The target is a DUF4440 domain-containing protein from Gracilibacillus, possibly just one domain of it: MNENVKAHLQQLEESHLQSEVKSSSKKLAQILANDFQEIGSSGILINKAMCLEGGVDLDEMSLHNYQVEQLAPDVVLATYYVMNHSKERNTLRSSIWKYIDGRWQLSFHQGTITNLSLEEIKKSLVRPIRNVATSEITEIKASR

The starting binder is a nanobody, numbered sequentially along its chain: EVQLVESGGGLVQAGGSLRLSCVASGIDISKVNMAWYRQPPGNERDWVATIFLELIRYADSVKGRFTVSRDNAKNTLYLQMNSLEPEDTATYYCWDQIGNIWGQGTLVTVSS

Structure prediction before any mutation:
């Protein structure tokens, strides 16, 4: 996996998790695939239209342990850990990014609430055999 | 702050050629998905060409006639347009996917 692809997708991932309402529903619409689906951490099913109408939470979040696996030339699976500092809860995330119409678009996202710490997740993960470009965690912020 | 400035548009006869430039500041275009779009008069913006790392993609309508490239030292994106047709008449925009930033556009008019 090219490190620049990972860095690009991580930046896009961070943007769709943050306050897109303030910047524009147009920005979020450019990121989400038309068939985008999300399974929220509460078990709610969410589609593109719902994201654009309802906006995103303004919670303070940080993204950690971003890992990517190329499933096809134009399809990437991303997995990562999110700390929600506003709600004091952590989630494990998965996303499928597709290269469609000359840009990366988010096709699927799922969040799952976890009681595991970031350190426990790092110790527990087994690298996929086919993922040769998984990056290391660059920084662990102080946990609360 | 990201800024994109397109230039190089103008009036050209059908069959002619034109080279557009997009000078970027505030981002490193060698590391982000950069694209050209165009907006024909009275129509929506259409994707034209994209360059991201080693990935280069073209809309079917321009394949073989247009070439996207970049000069990383100048942080500049280019669109070489050959064999221009009246249907290529549009305002051409440079786009940065990370910031969702557009330039102000440069008008290309292809006369028959």
């Amino acid at each position: 996996m090219n490190e620049n692809v990972k860095a690009h997708l991580q930046q896009l991932e961070e943007s769709h998790l943050q306050s897109e309402v303030k910047s524009s529903s147009k920005k979020l619409a450019q990121i989400l695939a038309n068939d985008f689906q999300e399974i929220g951490s509460s078990g709610i099913l969410i589609n593109k239209a719902m994201c654009l109408e309802g906006g995103v939470d303004l919670d303070e979040m940080s993204l950690h342990n971003y890992q990517v696996e190329q499933l096809a030339p134009d399809v990437v699976l991303a997995t990562y850990y999110v700390m929600n500092h506003s709600k004091e809860r952590n989630t494990l995330r998965s996303s499928i990014w597709k290269y469609i119409d000359g840009r990366w678009q988010l096709s699927f996202h799922q969040g799952t609430i976890t009681n595991l710490s970031l350190e426990e997740i790092k110790k527990s993960l087994v690298r996929p055999i086919r993922n040769v470009a998984t990056s290391e965690i660059t920084e662990i912020k102080a946990s609360r | 702050e990201v800024q994109l400035v397109e230039s190089g548009g103008g009036l050209v006869q059908a069959g002619g050629s034109l080279r557009l430039s997009c000078v970027a500041s505030g981002i490193d275009i060698s590391k982000v998905n950069m694209a050209w779009y165009r907006q024909p008069p009275g129509n929506e913006r259409d994707w034209v060409a994209t360059i991201f790392l080693e990935l280069i993609r073209y809309a079917d309508s321009v394949k073989g006639r247009f070439t996207v490239s970049r000069d990383n030292a100048k942080n500049t994106l280019y669109l070489q347009m050959n064999s221009l047709e009246p249907e290529d008449t549009a305002t051409y925009y440079c786009w940065d996917q990370i910031g969702n930033i557009w330039g102000q556009g440069t008008l290309v008019t292809v006369s028959s």

The site on the target combines helical residues (Asn4, Val5, His8, Gln11, Leu12, Lys27 and Gln30) with Tyr99, Arg103 and Trp104 on strands, and Asn2, Pro73, Asp101 and Gly102 in loops. The nanobody meets it with all three CDRs and with framework Trp47. Every structure here is computed, and every effect on binding is a judgment from a predicted interface rather than a measurement. Each variant is built on the baseline, the best design up to that point, and compared with it.

Swapping Lys31 to Leu in CDR1 is predicted to impair binding. The lysine packs against the target's Asn4, where its long chain can make contact while leaving the charged tip in water. Leucine is shorter, branched and nonpolar, and may suit that polar neighbor less well. The variant cannot be placed reliably on the target, however, so this is only an inference. Lys31 stays.

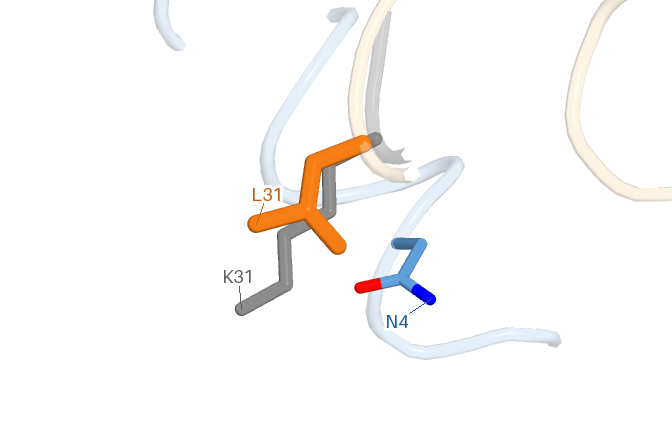
Lys31 to Leu near the target's Asn4, overlaid on the baseline pose, with the old side chain in gray, the new one in orange and the target in blue. Each close-up shows one of several predicted models, with close polar atoms joined by dashes; the text follows the consensus of the predictions, so the two can differ.

With Phe52 to Leu and Leu53 to Phe, the nanobody is predicted to bind more weakly. In the baseline, Phe52 of CDR2 lies against the target's Val5, His8 and Trp104, while Leu53 rests on Asn4 and Val5. The exchange keeps the composition but moves the ring, and the binding mode becomes uncertain. Leucine may fill the space by His8 and Trp104 poorly, or phenylalanine may crowd the helix; the pair cannot tell us which.

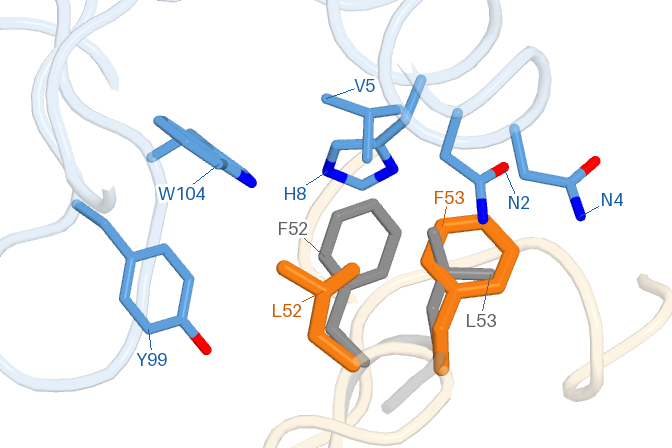
Phe52 to Leu and Leu53 to Phe, overlaid on the baseline pose, with the target's Asn4, Val5, His8 and Trp104.

Asn33 to Glu together with Gln97 to Leu is predicted to be damaging. Asn33, in CDR1, packs on the target's Tyr99 and hydrogen bonds both to it and to the backbone of Gly102. Gln97, in CDR3, lies against the target's Leu12 and Arg103 and bonds to the Trp104 backbone. Glutamate adds length and charge, and leucine has no polar group, so either could upset these bonds. No convincing complex emerges, and both amides stay.

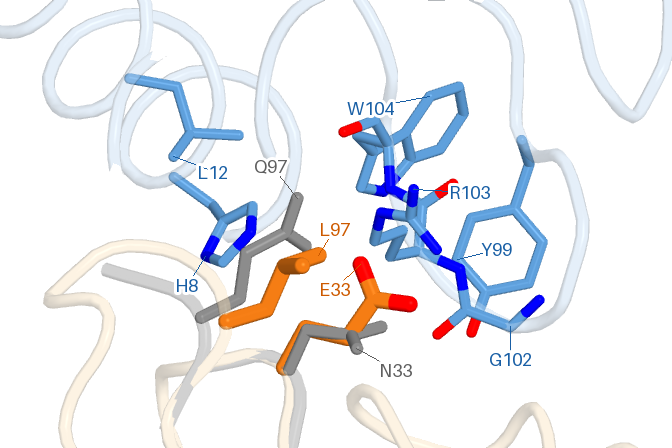
Asn33 to Glu and Gln97 to Leu, overlaid on the baseline pose, with the target's Leu12, Tyr99, Gly102, Arg103 and Trp104.

The combination of Val32 to His and Asn33 to Tyr is predicted to weaken binding. Val32 only grazes the target's His8, whereas Asn33 is closely engaged with Tyr99 and Gly102. Two rings add considerable bulk to CDR1, and a tyrosine hydroxyl would sit well beyond the old amide. Crowding is plausible, but the variant's placement is doubtful and neither swap is tested alone.

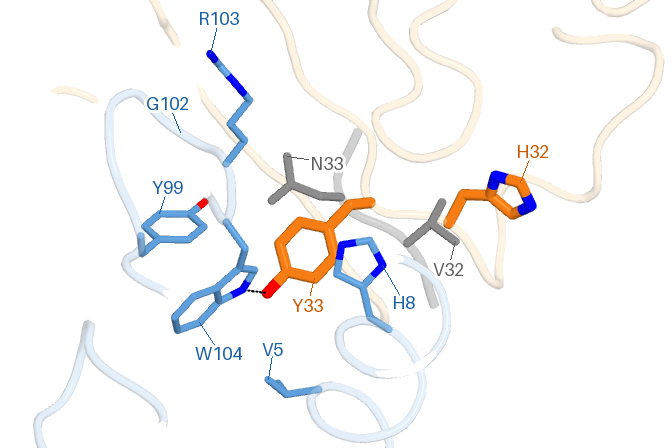
Val32 to His and Asn33 to Tyr, with the target's His8, Tyr99 and Gly102.

Leu55 to Ala, in CDR2, is predicted to loosen binding. The leucine packs on the target's Tyr99, and a lone methyl group probably cannot cover that ring in the same way. Although there is no dependable model of the new contacts, the result suggests that position 55 needs a side chain with some reach.

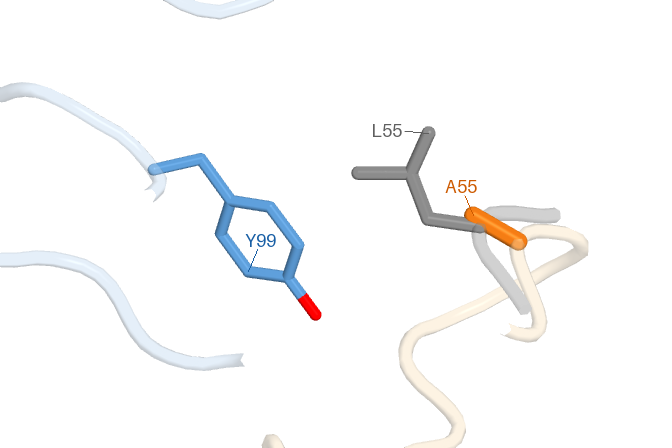
Leu55 to Ala beside the target's Tyr99.

Changing Asn33 to Val and Leu53 to Gln is predicted to impair binding. Valine cannot make the side-chain hydrogen bonds that asparagine offers the target's Tyr99 and Gly102, and glutamine brings a polar group to where leucine packs on Asn4 and Val5. Either mismatch could be responsible, and the docking is too uncertain to choose between them. The starting design is still the baseline.

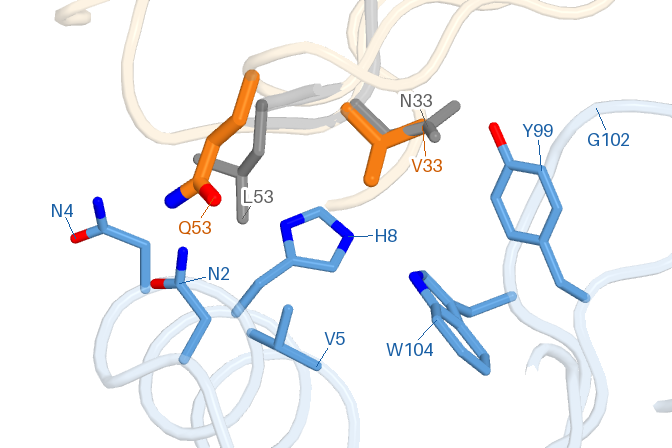
Asn33 to Val and Leu53 to Gln, overlaid on the baseline pose, with the target's Asn4, Val5, Tyr99 and Gly102.

Asn100 to Asp, in CDR3, is predicted to be advantageous. The asparagine just brushes the target's Gln30, while the aspartate forms a hydrogen bond with it. The two side chains are almost the same shape, but a carboxylate is a stronger acceptor for the glutamine amide, which likely explains the gain. The target's nearby Lys27 may also welcome a negative charge, though no salt bridge is seen. Asp100 joins the baseline.

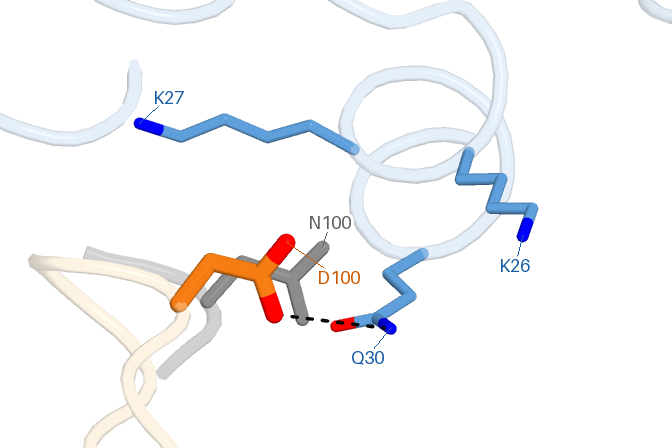
Asn100 to Asp, with the target's Lys26, Lys27 and Gln30.

When Val32 goes to Thr and Leu55 to Met, the nanobody is predicted to bind much more tightly. Threonine touches the target's His8 as lightly as valine does. Leu55 packs on the target's Tyr99 and Trp104 in the current baseline, and Met55 packs on Tyr99, so the contacts do not account for so large a gain. Methionine is flexible and its sulfur pairs well with aromatic rings, which might give a better fit, but this variant does not separate the swaps. Both are carried forward.

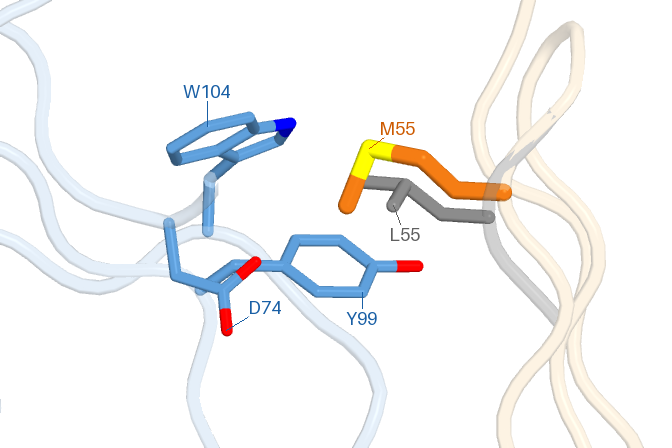
Leu55 to Met, with the target's Asp74, Tyr99 and Trp104.

Taking Thr32 back to Val while changing the binder's Gly99 to Ser is predicted to be tolerated, with essentially no change in binding. Either residue at 32 only skims the target's His8. In CDR3, glycine has no consistent partner, and serine makes just a glancing contact with the target's Lys27. This hints that Met55 matters more than Thr32 in the preceding gain, although the serine could be masking a loss. The baseline keeps Thr32 and Gly99.

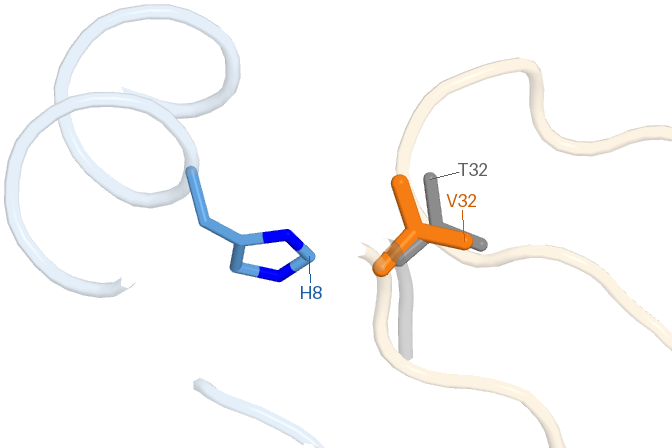
Thr32 to Val beside the target's His8.

Asn33 to Trp with Phe52 to Thr is predicted to be severely damaging. A large indole replaces the small amide bonded to the target's Tyr99 and Gly102, and a short polar side chain replaces the ring against Val5, His8 and Trp104. One position is probably overfilled and the other underfilled, but with no trustworthy arrangement of the complex, the loss cannot be divided between them.

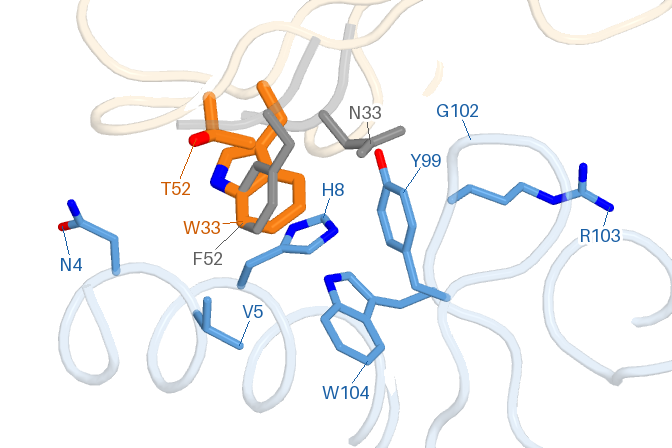
Asn33 to Trp and Phe52 to Thr, with the target's Val5, His8, Tyr99, Gly102 and Trp104.

For Arg57 to Asn, in CDR2, the prediction is weaker binding. Arginine packs on the target's Tyr99, whereas asparagine scarcely reaches it. A long chain ending in a flat, positively charged group is well suited to lying against an aromatic ring, and losing that contact is the likely cost. Arg57 is retained.

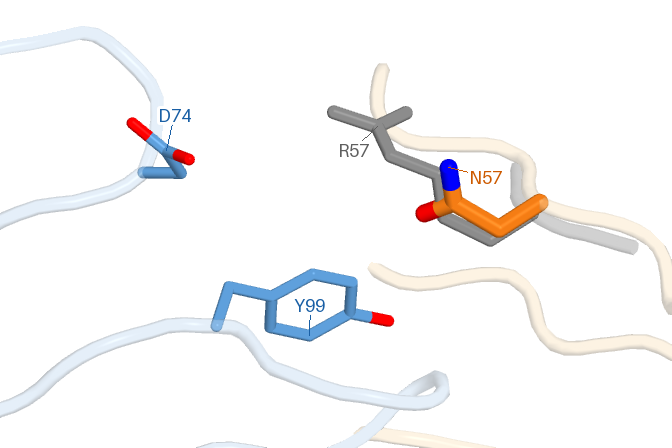
Arg57 to Asn, with the target's Asp74 and Tyr99.

Asn33 to Asp is predicted to impair binding greatly. The asparagine's bonds to the target's Tyr99 and Gly102 backbone give way to a complex with no well-defined orientation. This swap isolates position 33 and hardly alters its size, so chemistry is the probable cause: aspartate cannot donate a hydrogen bond as the amide does, and its charge would be costly to bury. The same substitution that is favored at position 100 is thus strongly disfavored here.

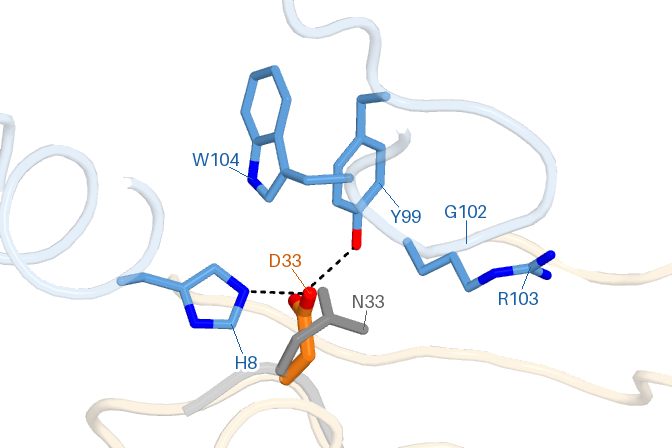
Asn33 to Asp, with the target's Tyr99, Gly102 and Trp104.

Met34 to Ile, in CDR1, is predicted to improve binding. Neither residue makes lasting contact with the target, so the interface offers no direct explanation. This position usually points into a nanobody's core, and a stiffer, branched side chain might steady the loop carrying Asn33, but that is conjecture. Ile34 enters the baseline.

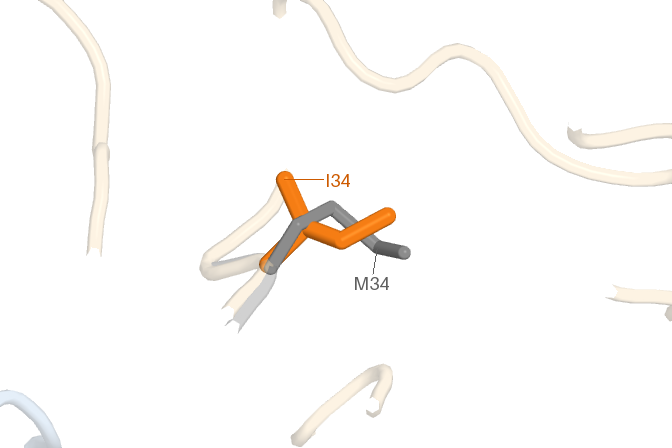
Met34 to Ile, with no target residue close enough to be drawn.

With Thr50 to His, in CDR2, the nanobody is predicted to bind far more weakly. Threonine packs on the target's Gly102 and hydrogen bonds to its backbone. Because glycine has no side chain, the binder can approach closely there, and an imidazole is probably too large for the gap. The variant's position on the target is unresolved, so a clash remains an inference. Thr50 stays.

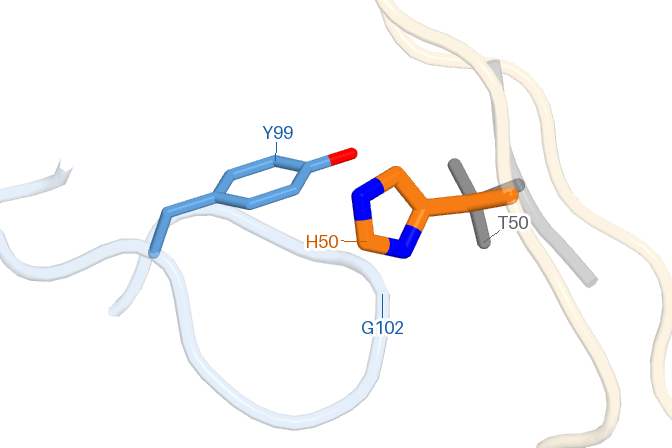
Thr50 to His, with the target's Tyr99 and Gly102.

Gln97 to Phe is predicted to be very damaging. In this baseline the glutamine hydrogen bonds to the target's His8 as well as the Trp104 backbone, while packing on Leu12 and Arg103. Phenylalanine offers bulk and packing surface but no such side-chain bonds, and it yields no credible binding mode. The position seems to need a slender chain with a polar end, which also fits the earlier variant containing Leu97.

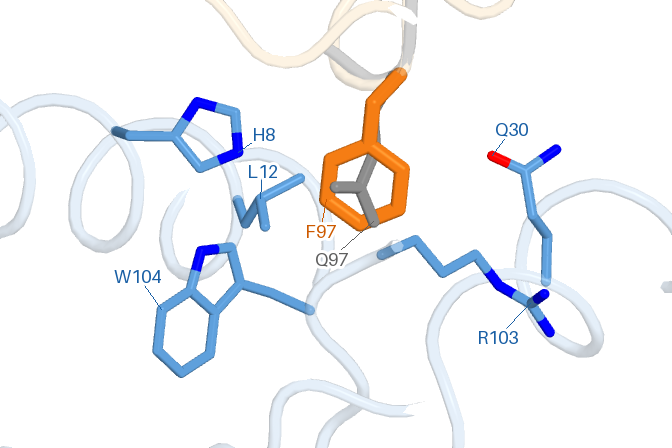
Gln97 to Phe, overlaid on the baseline pose, with the target's His8, Leu12, Arg103 and Trp104.

The best design overall carries Val32 to Thr, Met34 to Ile, Leu55 to Met and Asn100 to Asp. It is predicted to bind much more tightly than the starting nanobody, and its interface is modelled with confidence, with Met55 now against both Tyr99 and Trp104 of the target.

Its sequence is: EVQLVESGGGLVQAGGSLRLSCVASGIDISKTNIAWYRQPPGNERDWVATIFLEMIRYADSVKGRFTVSRDNAKNTLYLQMNSLEPEDTATYYCWDQIGDIWGQGTLVTVSS

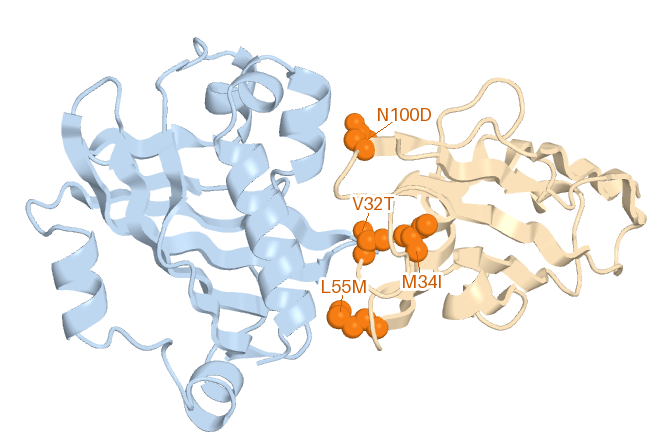
The whole final complex, with the target in pale blue, the binder in pale orange and the side chains that differ from the start as orange spheres.

What the predictions favor for this target is a set of compact, neutral hydrogen-bonding groups surrounded by close packing. The binder's Asn33 and Thr50 meet the target's Gly102 backbone, and its Gln97 links the target's His8 and Trp104 backbone. Around them, the target's Tyr99 is best served by long side chains, the binder's Met55 and Arg57. At the edge, an aspartate at binder position 100 suits the target's Gln30, and away from the interface isoleucine is preferred at 34.

The binder's Phe52, against the target's Val5, His8 and Trp104, is worth keeping along with Leu53, though both are changed only in paired swaps. Its Trp47, Trp95 and Ile98 also supply packing but are untested, while positions 32 and 99 appear to allow small changes. The predictions argue against a negative charge at 33, bulky rings at 50 or 97, short side chains at 55 or 57, and leucine in place of Lys31.